Q: The target is an HTH cro/C1-type domain-containing protein, or possibly one domain of it.

Target sequence: MASLNVGSLGEYIREQRRNAQYSLRQLAEVAGVSNPYLSQIERGLRKPSAEILQQIAKALRISAETLYVQAGILEERRGEGHELRASILADPLINERQKQALLAVYDAFLKENAAPAASDSAAGATTDGPAAQNTHREDR

Starting binder sequence: MSLEERFELLQRRAERYRGDSRVREGARFAQELFNELQAVIAAGGPGAEKAIKSISETLTDVLDELQEDIEKAKAAAAQ

A: Every structure and binding outcome discussed here is computed, and none is measured.

Q: The first step is E65N, in the binder's third helix. Is it predicted to be better, worse or a tie?

A: Far worse. E65 lies against the target's R25, forming a salt bridge with its side chain and a hydrogen bond with its backbone. Asparagine is shorter and uncharged, and with it the binder has no reliable placement. The starting design stays the incumbent.

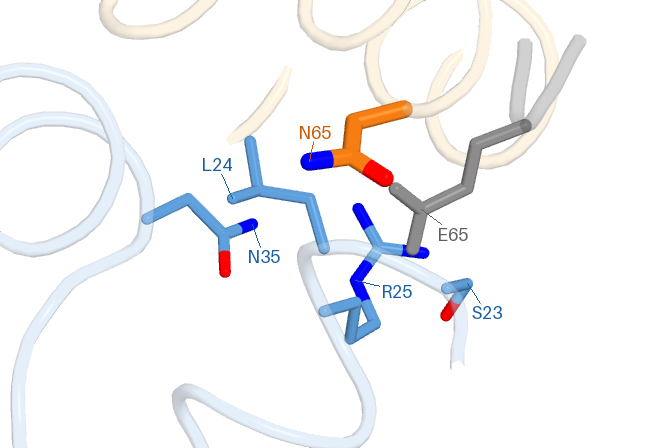
E65N beside the target's S23, L24, R25 and N35, with the old side chain in gray, the new one in orange and target residues in blue. These views use one predicted model apiece and draw its polar contacts as dashes; the text counts only contacts that most of the models share.

Q: Suppose someone swaps in L33I, in the second helix. Would that be a predicted upgrade?

A: No, a large downgrade. L33 only grazes the target's R43, yet the isoleucine variant has no dependable pose. So faint a contact doesn't explain this. Branching next to the backbone may disturb the binder's own helix packing.

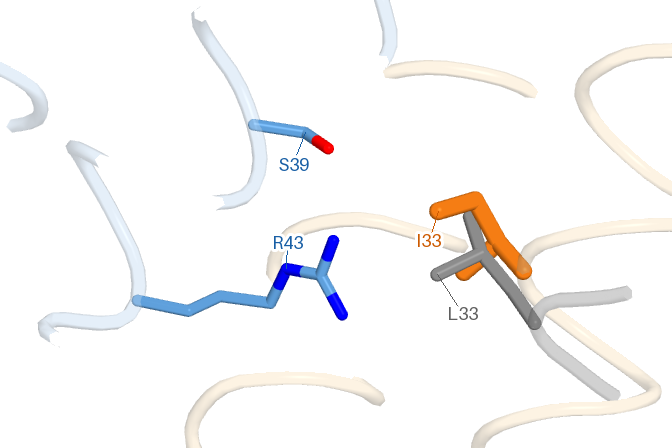
L33I with the target's S39 and R43.

Q: What does D61W, in the third helix, do to predicted affinity?

A: It lowers it sharply. D61 forms salt bridges with the target's R14, R17 and R18, though it also sits near the like-charged E42. Tryptophan puts a bulky neutral ring where those arginines presumably want an acid, and the binding arrangement becomes uncertain.

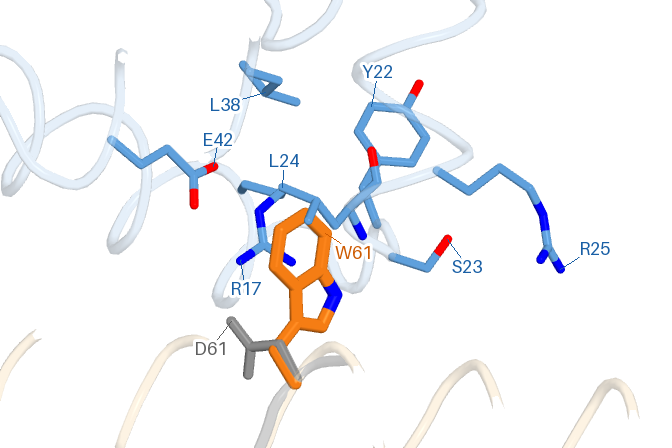
D61W laid onto the incumbent's pose, near the target's R17, L24, R25 and E42.

Q: How would you tag E65R: better, worse or tie?

A: Far worse, by prediction. The glutamate that pairs with the target's R25 becomes a positive residue facing another. Repulsion is a likely reason that no convincing complex emerges.

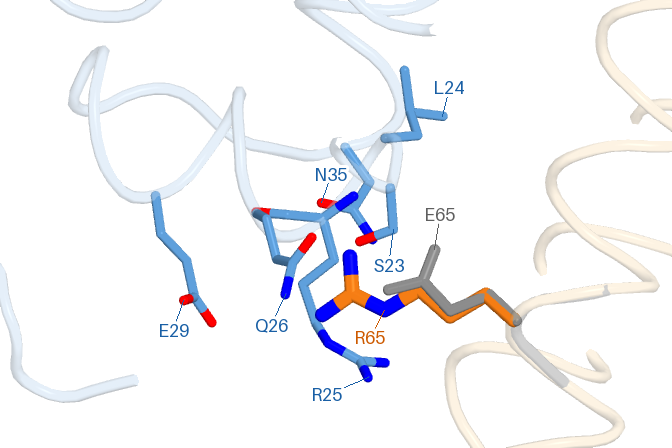
E65R laid onto the incumbent's pose, near the target's S23, L24, R25 and E29.

Q: Would F29Q, in the second helix, be an upgrade?

A: No, a predicted downgrade. The binder's F29 rests on the target's L24, N35, P36 and S39. Flexible, polar glutamine probably cannot cover that patch as a flat ring does, and its pose is unresolved.

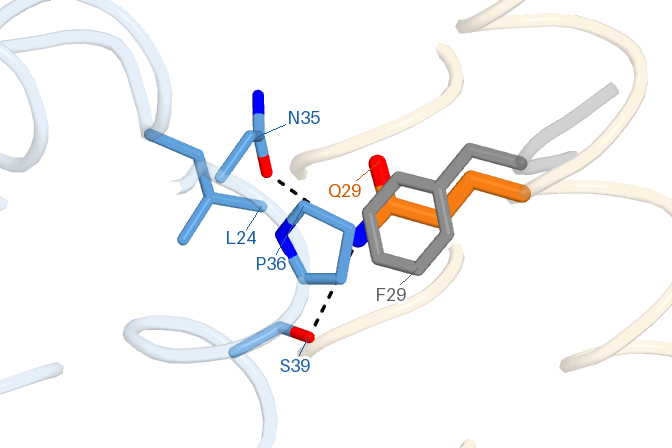
F29Q with the target's L24, N35, P36 and S39.

Q: What does E65D do to affinity?

A: It raises predicted affinity, and this variant becomes the incumbent. Aspartate gives up the salt bridge with the target's R25 but still packs on it and bonds to its backbone, while adding a hydrogen bond to the target's S23. Elsewhere, the binder's E57 gains a backbone hydrogen bond with the target's R18, and the binder's R22 stops packing on R25.

The target's S23 is a loop residue leading into a helix, and exposed backbone NH groups at a helix's start often welcome a carboxylate. A short acid seems to fit here. Asparagine's poor showing at the same length suggests that the charge matters too.

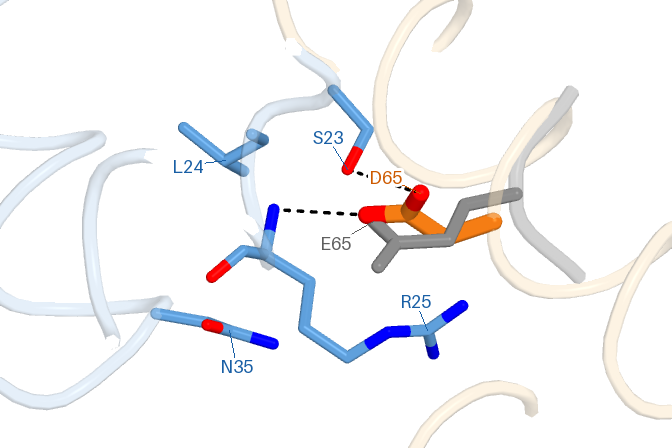
E65D with the target's S23, L24, R25 and N35.

Q: Against that incumbent, is F29I better, worse or a tie?

A: The prediction is far worse. The binder's F29 now packs on the target's N35 and P36, whereas isoleucine yields no trustworthy pose. Being hydrophobic is apparently not enough, and the ring's shape may be what counts.

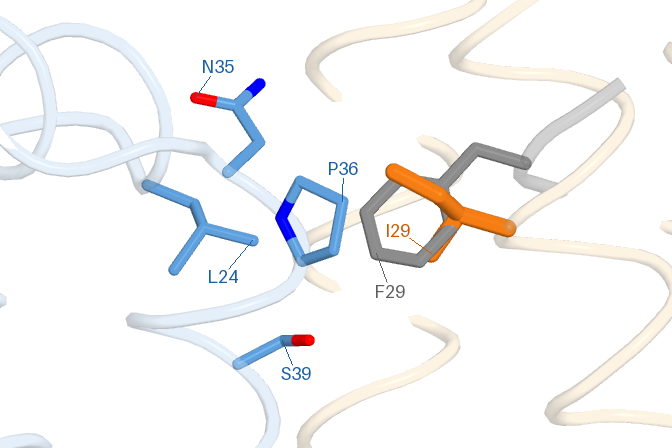
F29I with the target's L24, N35, P36 and S39.

Q: Suppose K50R goes into the third helix. Is that an upgrade?

A: No, more of a wash in the predictions. K50 hardly reaches the target's E11, while arginine forms a salt bridge with it. An ion pair at the fringe of an interface may gain little over contact with water. The incumbent keeps K50.

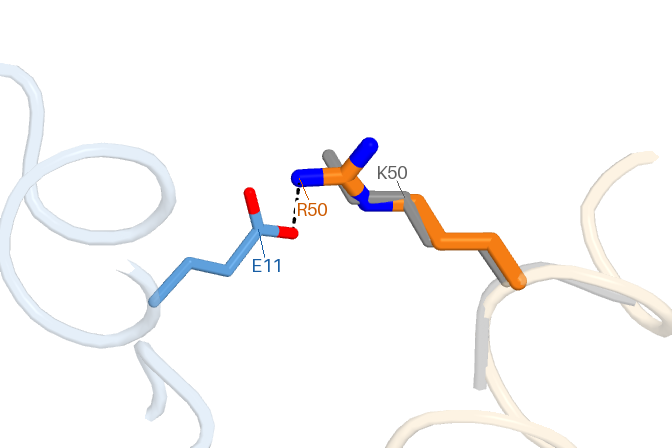
K50R with the target's E11.

Q: What does E57D, also in the third helix, do to predicted affinity?

A: Nothing meaningful, so E57 stays. Both acids pack on the target's R14 and form a salt bridge with it. A backbone hydrogen bond shifts from the target's R18 to R14, while the binder's S54 and T58 lose their hydrogen bonds with R14. The preserved charge pairing may be what matters most.

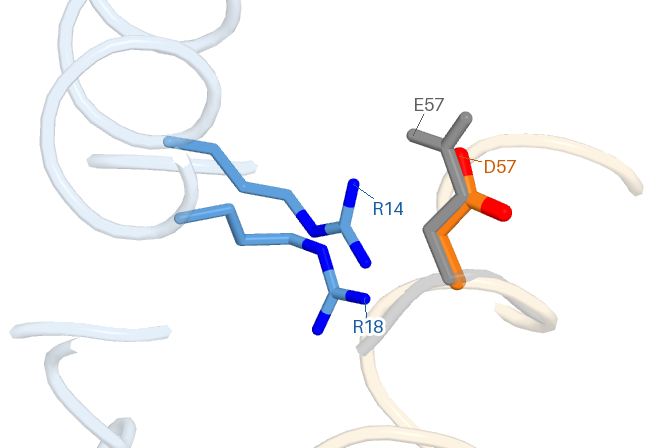
E57D with the target's R14 and R18.

Q: Which tag does D61E get?

A: Worse, as modelled. In the incumbent, D61 pairs with the target's R17 and R18. Glutamate reaches R14 as well and avoids the target's E42, and the binder's F29 regains contact with the target's L24. However, the binder's S54 loses its backbone hydrogen bond with R14, and E57 loses both its packing on R14 and its backbone bond with R18. The longer acid seems to win its extra salt bridge at its neighbours' expense.

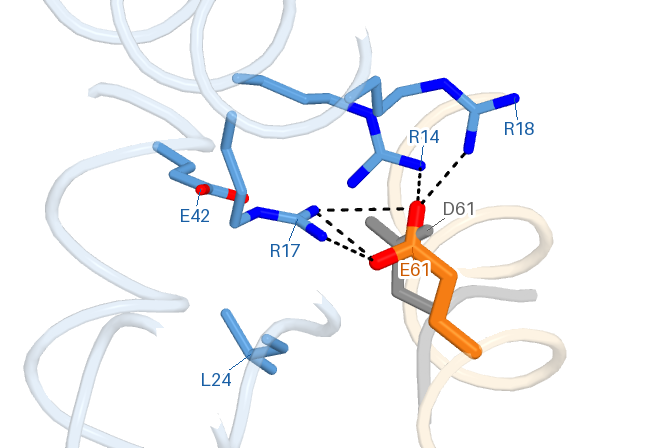
D61E with the target's R14, R17, R18, L24 and E42.

Q: Would swapping in R22M, in the second helix, be an upgrade?

A: No, it is predicted to come out about even. The binder's R22 forms a salt bridge with the target's E29 but lies close to the positive R25. Methionine removes both the attraction and the repulsion and packs on R25 instead. These effects plausibly cancel, and the incumbent is unchanged.

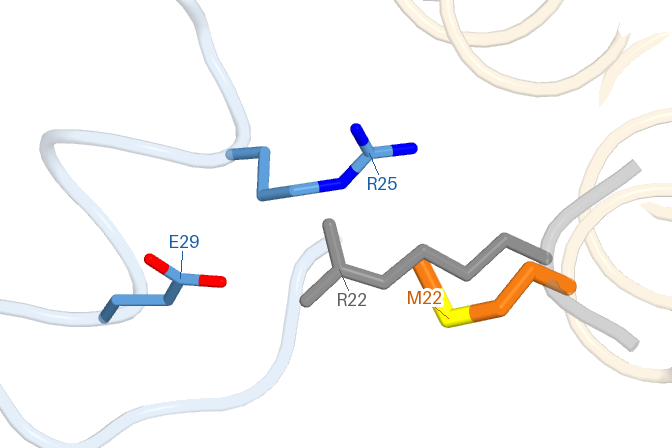
R22M with the target's R25 and E29.

Q: How does T58K, in the third helix, affect affinity?

A: Predicted affinity falls steeply. T58 hydrogen-bonds to the target's R14 and packs on its R43. A long, positive lysine between those arginines probably brings crowding and repulsion, and the binder finds no well-defined position.

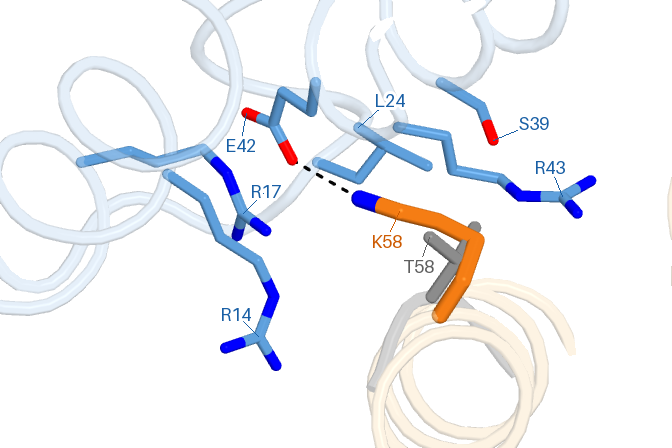
T58K with the target's R14, R17, E42 and R43.

Q: Is S54E, a turn earlier in that helix, better, worse or a tie?

A: It is predicted to be worse. S54 has a backbone hydrogen bond with the target's R14. Glutamate trades that for a salt bridge with R14, but it also approaches the target's negative E11, and the binder's E57 stops packing on R14. Those costs appear to outweigh the new pairing.

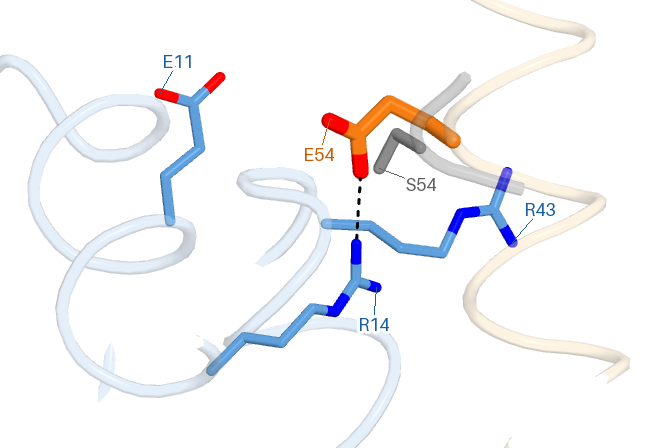
S54E with the target's E11, R14 and R43.

Q: Suppose someone tries D65Q. Would binding be upgraded?

A: No, a large downgrade is expected. D65 hydrogen-bonds to the target's S23 and the backbone of R25, on which it also packs. Glutamine is longer and neutral, and leaves the pose in doubt. Both amides fare badly at this position, which points to a need for negative charge.

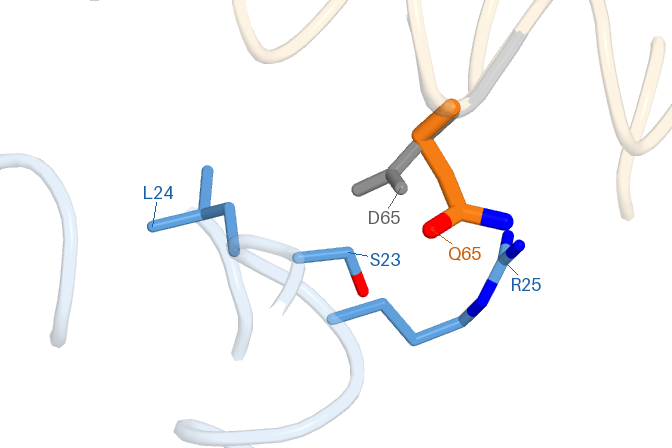
D65Q laid onto the incumbent's pose, near the target's S23, L24 and R25.

Q: What does G26F, in the second helix, do to affinity?

A: It raises computed affinity, making this variant the incumbent, with D65 retained. The binder's G26 has no consistent contact with the target, whereas phenylalanine packs on the target's R25 and N35. Nearby, the binder's E25 gains a hydrogen bond to N35, and F29 picks up the target's L24. D65 stops packing on R25 but adds a hydrogen bond to the backbone of L24.

The ring seems to fill an empty space and help its neighbours settle. Replacing glycine may also steady the helix.

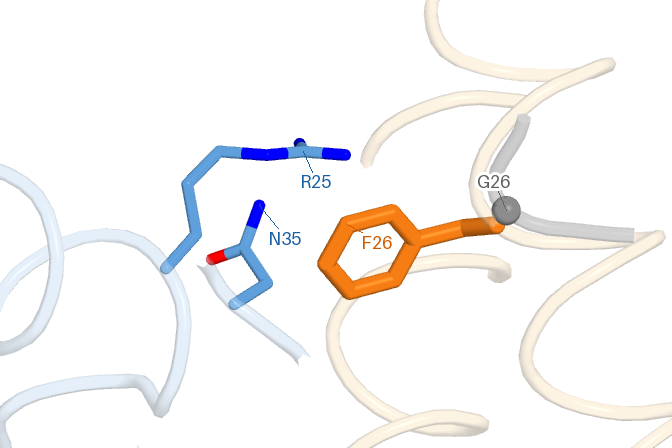
G26F with the target's R25 and N35.

Q: On this incumbent, how would you tag F29H?

A: Worse, in the predictions. Histidine keeps the packing on the target's N35 and P36 and adds a hydrogen bond to S39, but loses L24. Around the target's R25, the binder's D65 resumes packing and E68 gains a salt bridge, while K72 brings a like charge close. The smaller, more polar ring seems an incomplete substitute for phenylalanine.

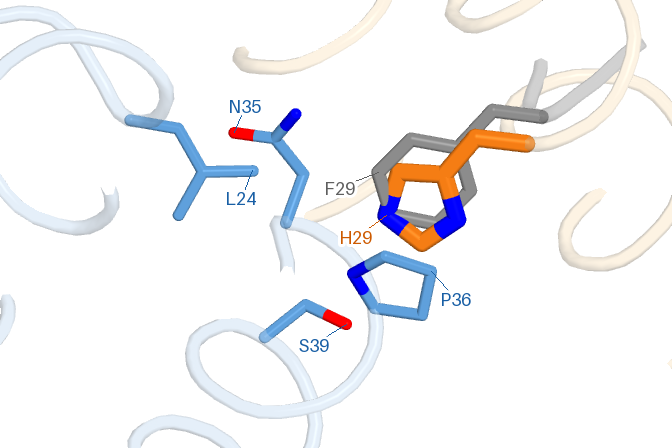
F29H with the target's L24, N35, P36 and S39.

Q: Suppose E57D goes in with F26 present. Is it an upgrade?

A: No, again a predicted wash. Aspartate retains the packing and salt bridge with the target's R14, the backbone hydrogen bond moves from R18 to R14, and the binder's T58 loses its bond to R14. Either acid appears to serve, and the incumbent keeps E57.

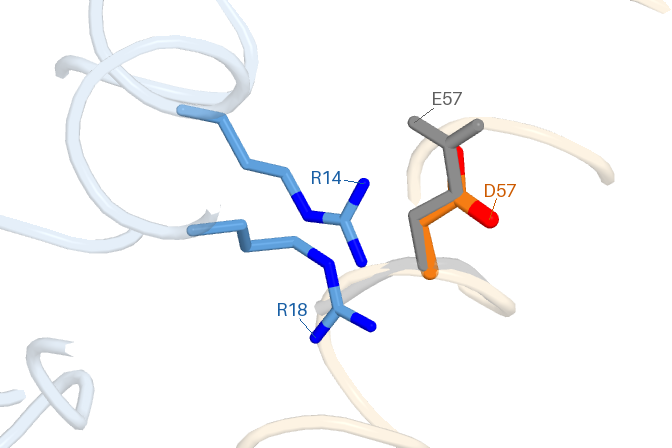
E57D with the target's R14 and R18.

Q: What does F29D do to predicted affinity?

A: It lowers it greatly. The ring covering the target's L24, N35 and P36 gives way to a small acid, and no credible pose remains. Aspartate offers little packing surface and is probably costly to bury against leucine and proline.

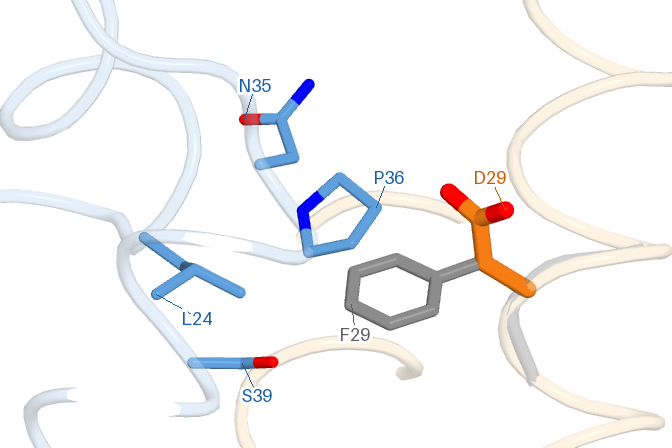
F29D laid onto the incumbent's pose, near the target's L24, N35, P36 and S39.

Q: Which design comes out best overall?

A: The one carrying E65D and G26F. It is predicted to be far better than the starting design, and its interface is modelled with confidence.

Final binder sequence: MSLEERFELLQRRAERYRGDSRVREFARFAQELFNELQAVIAAGGPGAEKAIKSISETLTDVLDDLQEDIEKAKAAAAQ

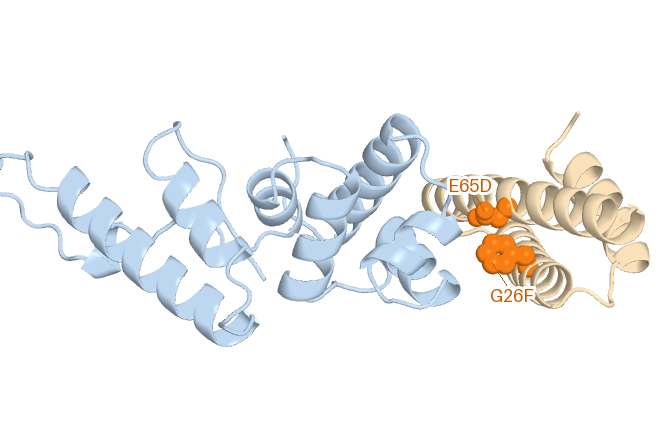
The whole final complex, with the target in pale blue, the binder in pale orange and the side chains that differ from the start as orange spheres.

Q: What does this target want from a binder?

A: The predictions favor well-placed acids on the binder's third helix and aromatic rings on its second. Position 65 does best with aspartate, which hydrogen-bonds to the target's S23 and the backbone of L24 and R25. Position 61 also prefers aspartate, facing the target's R14, R17 and R18, while position 57 takes either acid against R14. Phenylalanines at binder positions 26 and 29 together cover the target's L24, R25, N35 and P36. The binder's E36 and D69 add salt bridges with the target's R43 and R25 respectively, though no step tests them.

The predictions also favor keeping the small, polar S54 and T58 beside the target's R14, along with the binder's L33, while positions 22 and 50 tolerate the changes tried. They argue against positive charge at 58 or 65, amides at 65, larger side chains at 61, glutamate at 54, and trading away the phenylalanine at 29. On this arginine-rich surface, an extra salt bridge alone is no assurance of better predicted binding, and a side chain's length and fit appear to matter alongside its charge.